The target was the protein component of ribonuclease P from Prevotellaceae.

Target sequence: MSTSDFPRRYTFGKPEHLCLERDINQLFSSRQKSIIAFPLRLLMLVVPYSGSGPHAKVLISVSKRHFKHAVDRNRAKRQVREAYRLQKHRLLEHIPEQSAVHLAFIWLSDDPMPSDLVHKRMLTLLNRAADRLQMGEAPQSTPQ

Starting minibinder sequence: MSEEQRELEFMLRYLGRVLARADAENPADRARVARILRIMRERFPGYEIEVVLDGVRIPELAEN

Here is the predicted structure of the unmutated complex.
Amino acid sequence: MSTSDFPRRYTFGKPEHLCLERDINQLFSSRQKSIIAFPLRLLMLVVPYSGSGPHAKVLISVSKRHFKHAVDRNRAKRQVREAYRLQKHRLLEHIPEQSAVHLAFIWLSDDPMPSDLVHKRMLTLLNRAADRLQMGEAPQSTPQ
Amino acid sequence: MSEEQRELEFMLRYLGRVLARADAENPADRARVARILRIMRERFPGYEIEVVLDGVRIPELAEN
């Protein structure tokens, strides 16, 4: 029997999708703090962990305002998905055990982008998001 | 969608076009991005936006 604690996973399956309307609305509600590393914008919300499933759920958004044709939007979504799945450990390893995160990656460019650029900017966002998790910790000593 | 949200999205598209051409090693480009972020902070005080340009954080600071 395999454990769920395998070292790093590079997949991005359906349980990792942020899809409940309530959760999406909560993520996009007021007073957002966001990080931009062009061509991407990241929104992140820390929530209590539900007790099962992945610690991160992700929405990827590419608006018709940027690309008229669906093939171009789907290509951009695929680029972001690929970049996330390969690098998500940079953030996931820093999520406290009792917490989960909801993420949105929002495309900002009117132009297509090279995949290696999207990959580099995703890394920037994930590292910065991990830093914000550390800054958001209360000065809670867990007394030892 | 509120009028404020629509205006924010317009300014984010404008910022995106500026960022597409910005060089993080060029002080003038960094200053231009910082000025835009200051304008956005004044216009949209309920939102906090951080920009990282090629690994350099661009703060929302006033320029002298």

All structures and outcomes described here were computed, and none rests on a measurement of affinity.

The R13A variant, altered in the binder's first helix, was expected to bind about as well as the starting design. The arginine had formed a salt bridge with target D110 and lain against H66, but it also sat near the like-charged R65. Alanine made no lasting contact, so the lost attraction and relieved repulsion may have cancelled. The substitution was not kept.

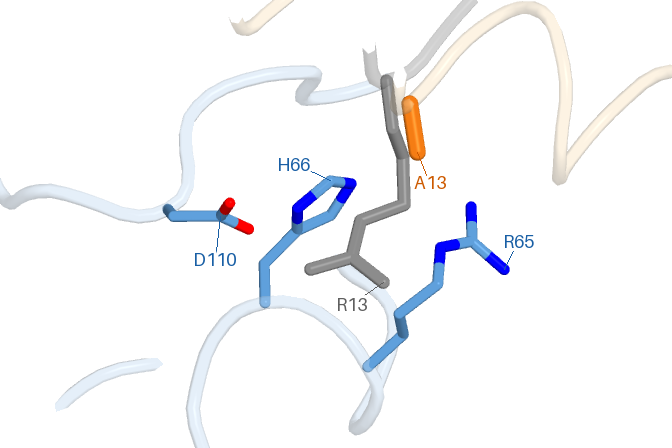
R13A (old side chain gray, new one orange) with target R65, H66 and D110 (blue). Each close-up shows one of several predicted models, with close polar atoms joined by dashes; the text counts only contacts that most of the models share.

Predicted binding deteriorated sharply after L12R, in the same helix. Leucine had rested against target R41, whereas the variant could not be docked with confidence. Replacing a hydrophobic contact with a positive charge beside an arginine plausibly caused repulsion, and the starting design stood.

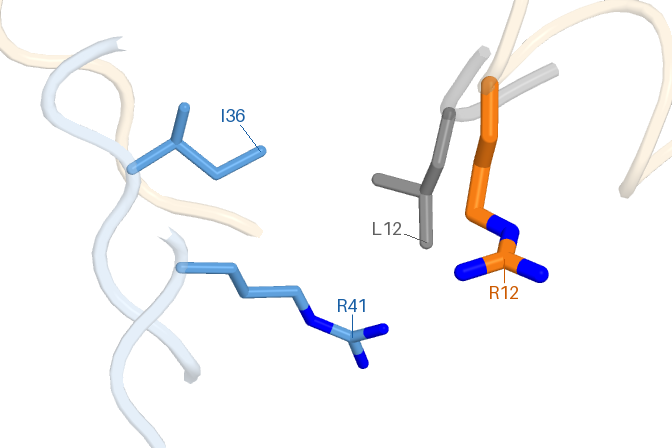
L12R with target I36 and R41.

E50Q, in the binder's first strand, was predicted to impair binding severely. The glutamate had hydrogen-bonded through its backbone to the target strand at S34 and I36, while its side chain formed a salt bridge with target R128. No reliable complex emerged with glutamine, which is similar in shape but neutral, suggesting that the charge mattered. It too was discarded.

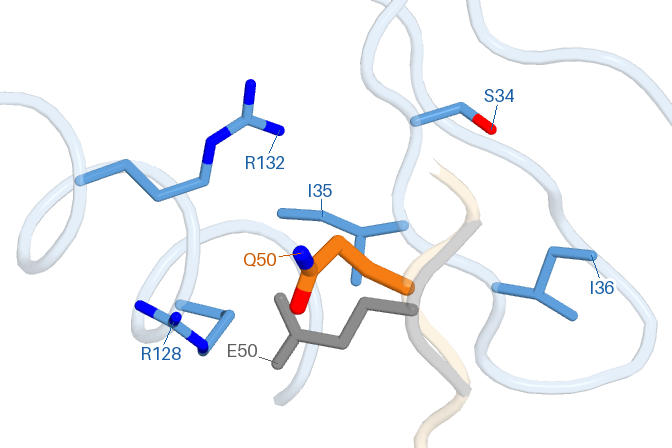
E50Q overlaid on the earlier pose, with target S34, I35, I36, R128 and R132.

For L8F, in the first helix, the prediction was better binding. Leucine had made no consistent contact, while the larger aromatic ring just reached target Q32 and R41, and binder R13 left target H66. Contacts this light explained the gain only in part. L8F was carried forward as the best design so far.

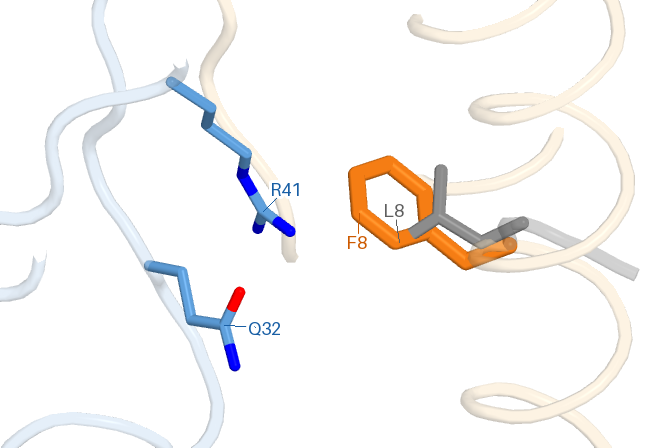
L8F with target Q32 and R41.

When V52N was introduced into the strand of this design, predicted affinity fell. Asparagine retained valine's backbone hydrogen bond to target I36 and its packing against T124, so no lost contact accounted for the decline. A polar amide may have suited the site less well than a hydrophobic, strand-favoring side chain. Valine was retained.

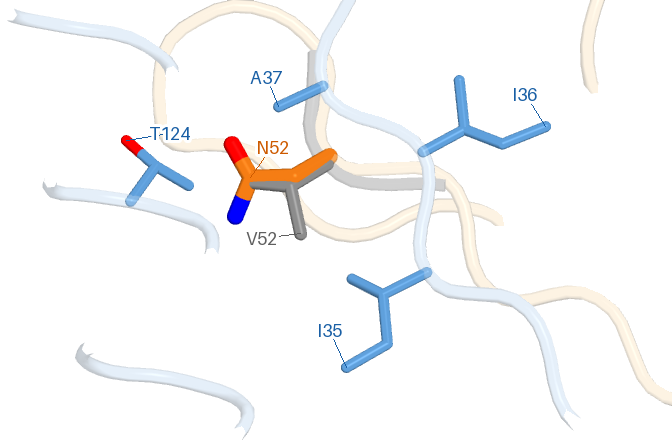
V52N with target I35, I36, A37 and T124.

With G16Y, in the first helix, computed binding moved downward. Glycine had only grazed target F38. Tyrosine reached target L108, and binder E48 gained a salt bridge to target K33, but binder L12 and Y47 lost their packing against target R41 and Q32, respectively. The bulky ring may have wedged the helix away, and it was not adopted.

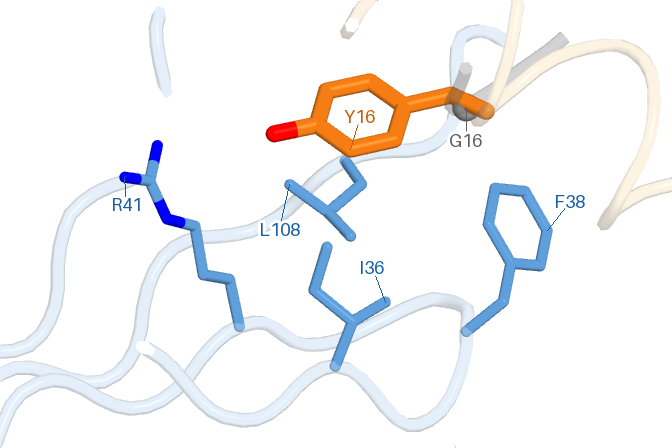
G16Y with target I36, F38, R41 and L108.

A variant combining L12I, G46L, Y47R and E50Q was expected to bind far less tightly than the best design so far, and was dropped. The binder took up a different pose in which none of these positions held the target. Lost were L12's contact with target R41, the hold of loop residues G46 and Y47 on target Q32, and E50's strand pairing and salt bridges, which by then included target R132. E50Q had been damaging alone and may have sufficed, although the effects could not be separated.

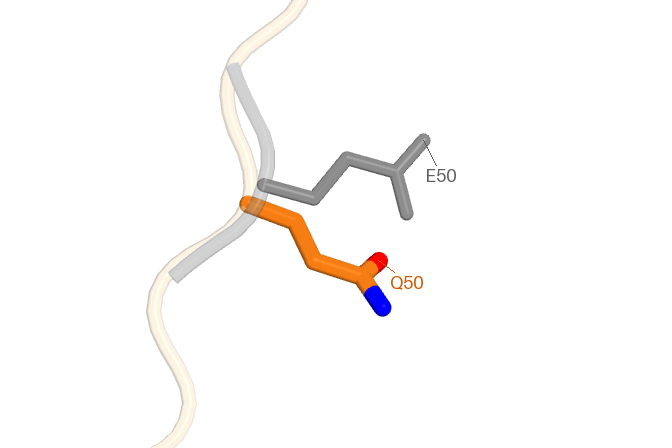
E50Q with the old binder overlaid on the new pose and no target residue drawn.

Modelled binding remained comparable after R13Q. Glutamine packed against target R65 and removed the neighboring like charge, yet this brought no clear benefit. As with alanine, the helix position appeared tolerant, and arginine stayed.

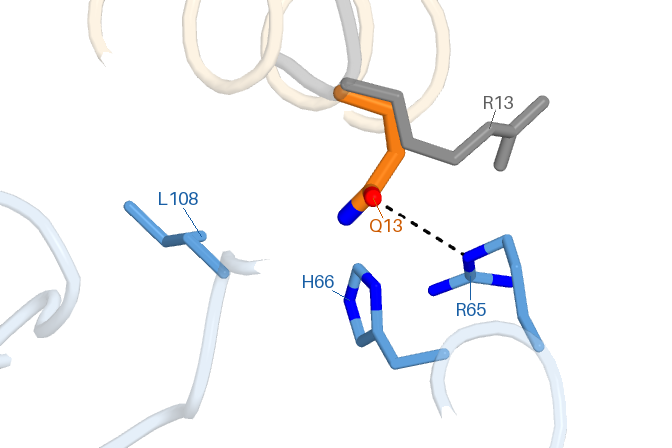
R13Q with target R65, H66 and L108.

E50N was predicted to weaken binding greatly. The shorter, neutral asparagine preserved the backbone hydrogen bonds to target S34 and I36, but gave up the salt bridges to R128 and R132 and the packing against I35 and R128. Binder I49 also lost target I36. Strand pairing seemed insufficient without the acidic side chain, and the design was set aside.

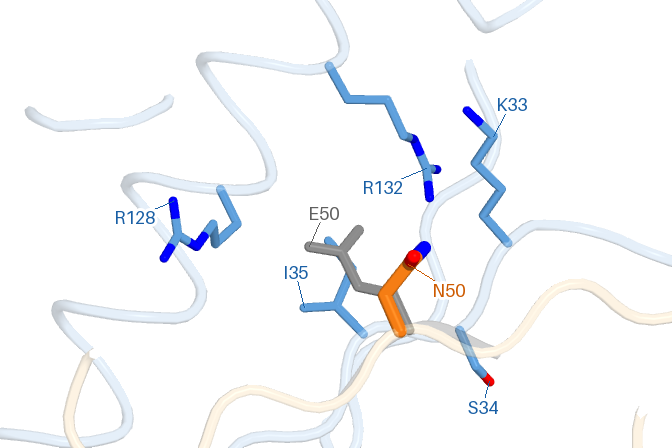
E50N with target K33, S34, I35, R128 and R132.

For R13Q, G46L, I49K and R57M together, the prediction was much poorer binding. No dependable pose was found, and none of them was kept. R13Q had been neutral alone, which pointed toward the others. Leucine could have strained the loop where G46 hydrogen-bonded to target Q32, and lysine put a charge where I49 had met the hydrophobic target I36. Any relief from removing R57's charge near target R128 did not compensate.

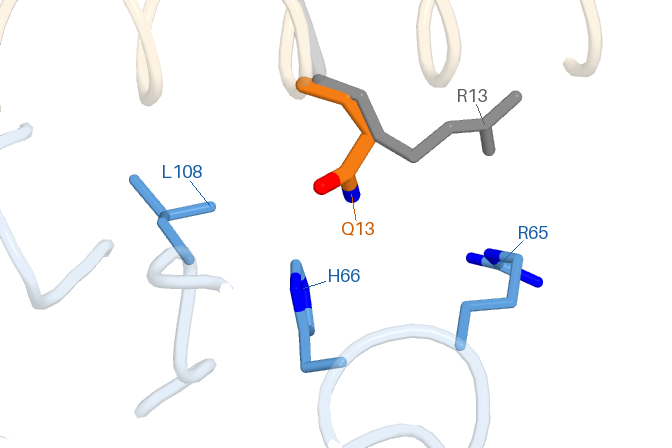
R13Q overlaid on the earlier pose, with target R65, H66 and L108.

When R57L was placed alone in the loop following the strand, predicted affinity held. Leucine removed the like charge near target R128 but scarcely met that residue, and binder E50 ceased to pack against it. The repulsion may have been minor or its relief offset, and the best design so far was unchanged.

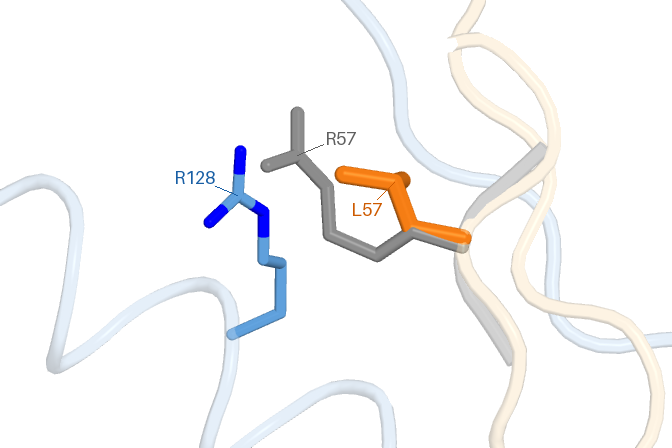
R57L with target R128.

With E50K, computed binding dropped steeply. A positive side chain replaced the glutamate that had paired with target R128 and R132, and no credible complex was obtained. Lysine presumably added repulsion to the loss of charge pairing already seen with the amides, so glutamate remained.

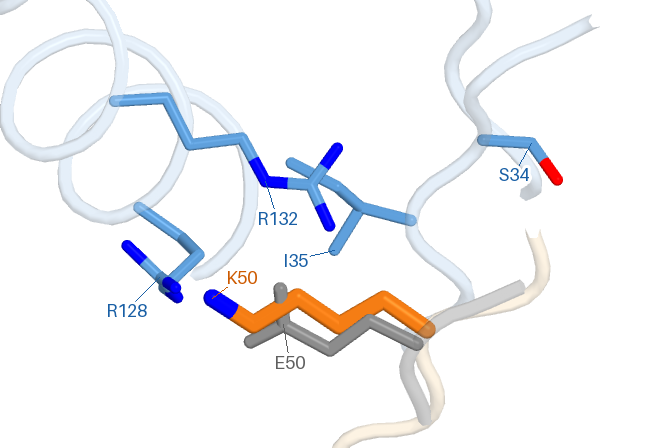
E50K overlaid on the earlier pose, with target S34, I35, R128 and R132.

The variant carrying R13K, R17H, E50R and V51I was expected to bind far more weakly. Its placement on the target was uncertain, and it was not pursued. In the helix, R13 had lain near target R65 and R17 had brushed target D110, while in the strand V51 had packed against target I36. Charge reversal at position 50 was the likeliest cause, given E50K, but was not isolated here.

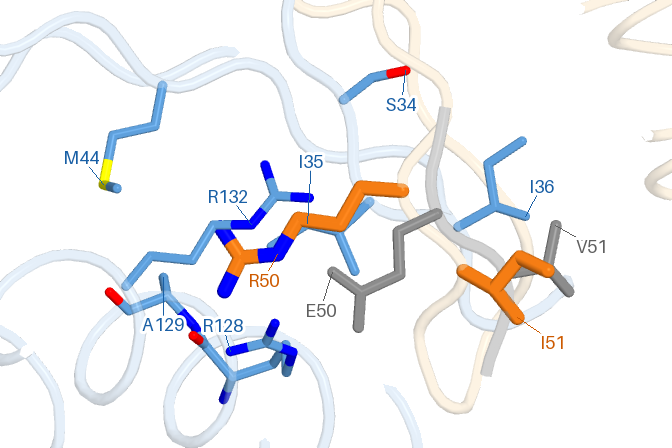
E50R and V51I overlaid on the earlier pose, with target residues including I36, R128 and R132.

Predicted binding improved after G16A. Where glycine had hardly reached target F38, the added methyl group packed against F38 and L108. Binder L12 also gained contact with target I36, R13 with target R65, and E48 a salt bridge with target K33. Alanine probably filled a space too small for tyrosine, and may have steadied the helix. This design, with L8F and G16A, became the best so far.

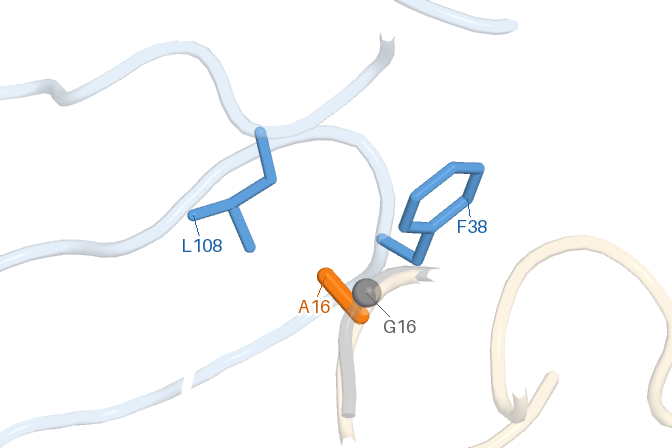
G16A with target F38 and L108.

Q5R, near the start of the first helix, made no appreciable difference to modelled binding. Glutamine had skimmed target F28, whereas arginine hydrogen-bonded to its backbone, and the salt bridge from binder E48 to target K33 disappeared. A bond at this probably exposed edge may have been worth little, and Q5R was not carried forward.

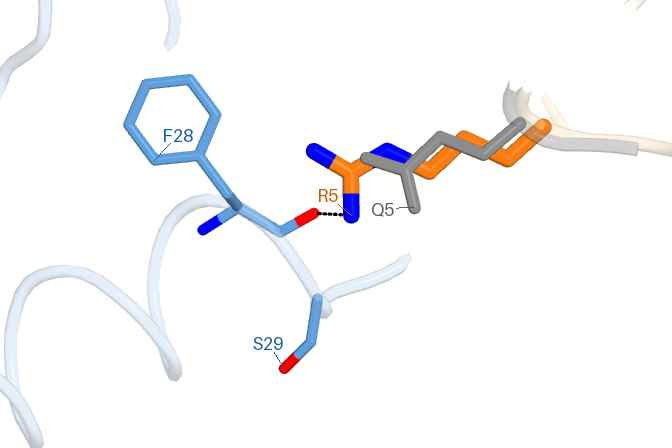
Q5R with target F28 and S29.

For V52A, the prediction was weaker binding. Alanine kept the backbone hydrogen bond to target I36 but no longer reached T124, and binder E48 again lost target K33. Together with V52N, this suggested that the strand position needed both bulk and hydrophobicity, and valine stayed.

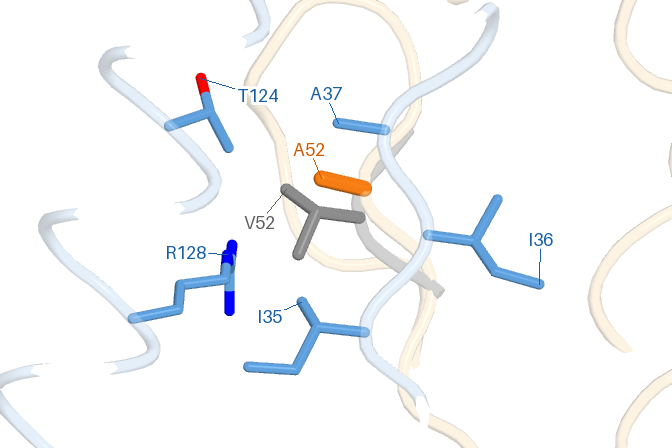
V52A with target I35, I36, A37 and T124.

When L19A was introduced into the first helix, predicted affinity fell markedly. Leucine had packed against the ring of target F38, while alanine made no sustained contact, and binder E48's salt bridge was also absent. The size of the loss implied that L19 was a hydrophobic anchor, and it was retained.

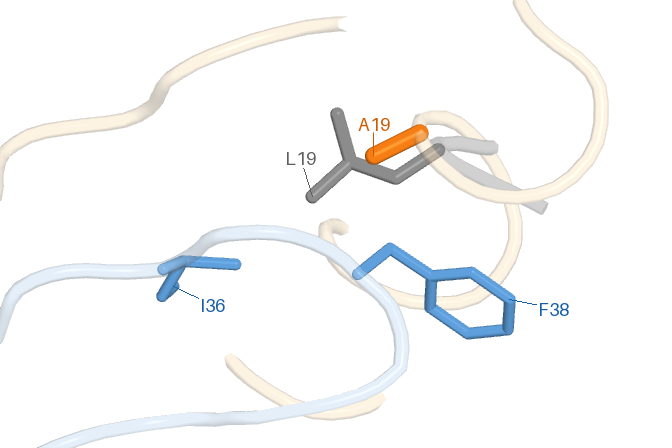
L19A with target I36 and F38.

With I49V, in the strand, computed binding moved upward. The smaller valine still packed against target I36, while binder E48 lost its salt bridge to target K33 and E50 its contact with target I35. These contacts did not explain the gain, though they suggested that the E48 salt bridge was dispensable. I49V joined L8F and G16A in the best design so far.

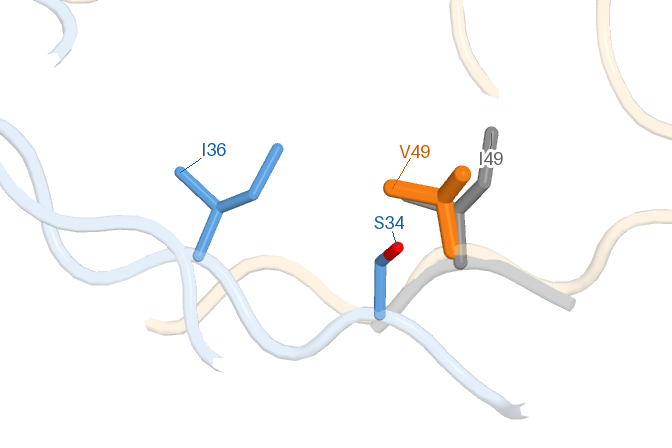
I49V with target S34 and I36.

The variant combining L12I, A16S, V52I and L61A was expected to bind more tightly than that design, and replaced it. In the strand, I52 kept the hydrogen bond to target I36 and the packing against T124, and additionally met R128, against which binder E50 also packed again. In the helix, I12 kept target R41 but lost I36, and S16 only brushed target F38 and L108. Loop position 61 had no regular contact before or after. Fuller packing around target R128 was a plausible explanation, but no single substitution could be credited.

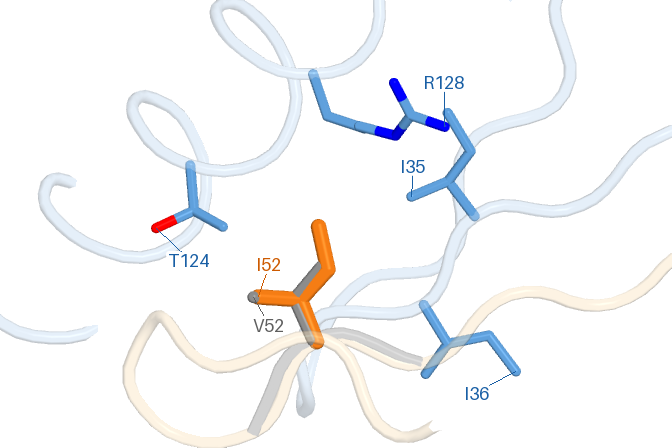
V52I with target I35, I36, T124 and R128.

This was the best design overall, differing from the start by L8F, L12I, G16S, I49V, V52I and L61A. Its interface was modelled with confidence, and it was predicted to bind far better than the starting design.

Final sequence: MSEEQREFEFMIRYLSRVLARADAENPADRARVARILRIMRERFPGYEVEVILDGVRIPEAAEN

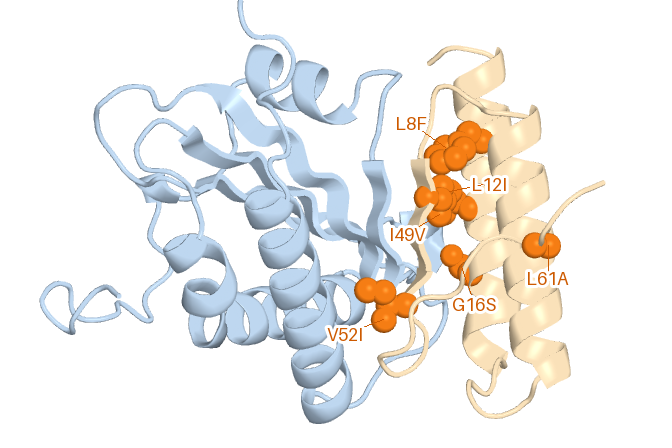
The final complex, with the target pale blue, the binder pale orange and the side chains differing from the start as orange spheres.

Overall, the predictions favored a binder strand whose backbone at positions 48, 50 and 52 paired with target Q32, S34 and I36. Position 50 needed glutamate facing target R128 and R132, position 52 a branched hydrophobic residue against target T124, and position 49 did better with valine than isoleucine. Binder E9 and D54 also formed salt bridges with target R41 and R121, though neither was varied. In the helix, the predictions favored leucine at 19 against target F38, a small side chain at 16, leucine or isoleucine at 12 against target R41, and phenylalanine at 8. Positions 5, 13 and 57 tolerated the single substitutions tried. The changes to avoid were a neutral or positive residue at 50, arginine at 12, a bulky ring at 16, a shortened side chain at 19, and a small or polar one at 52.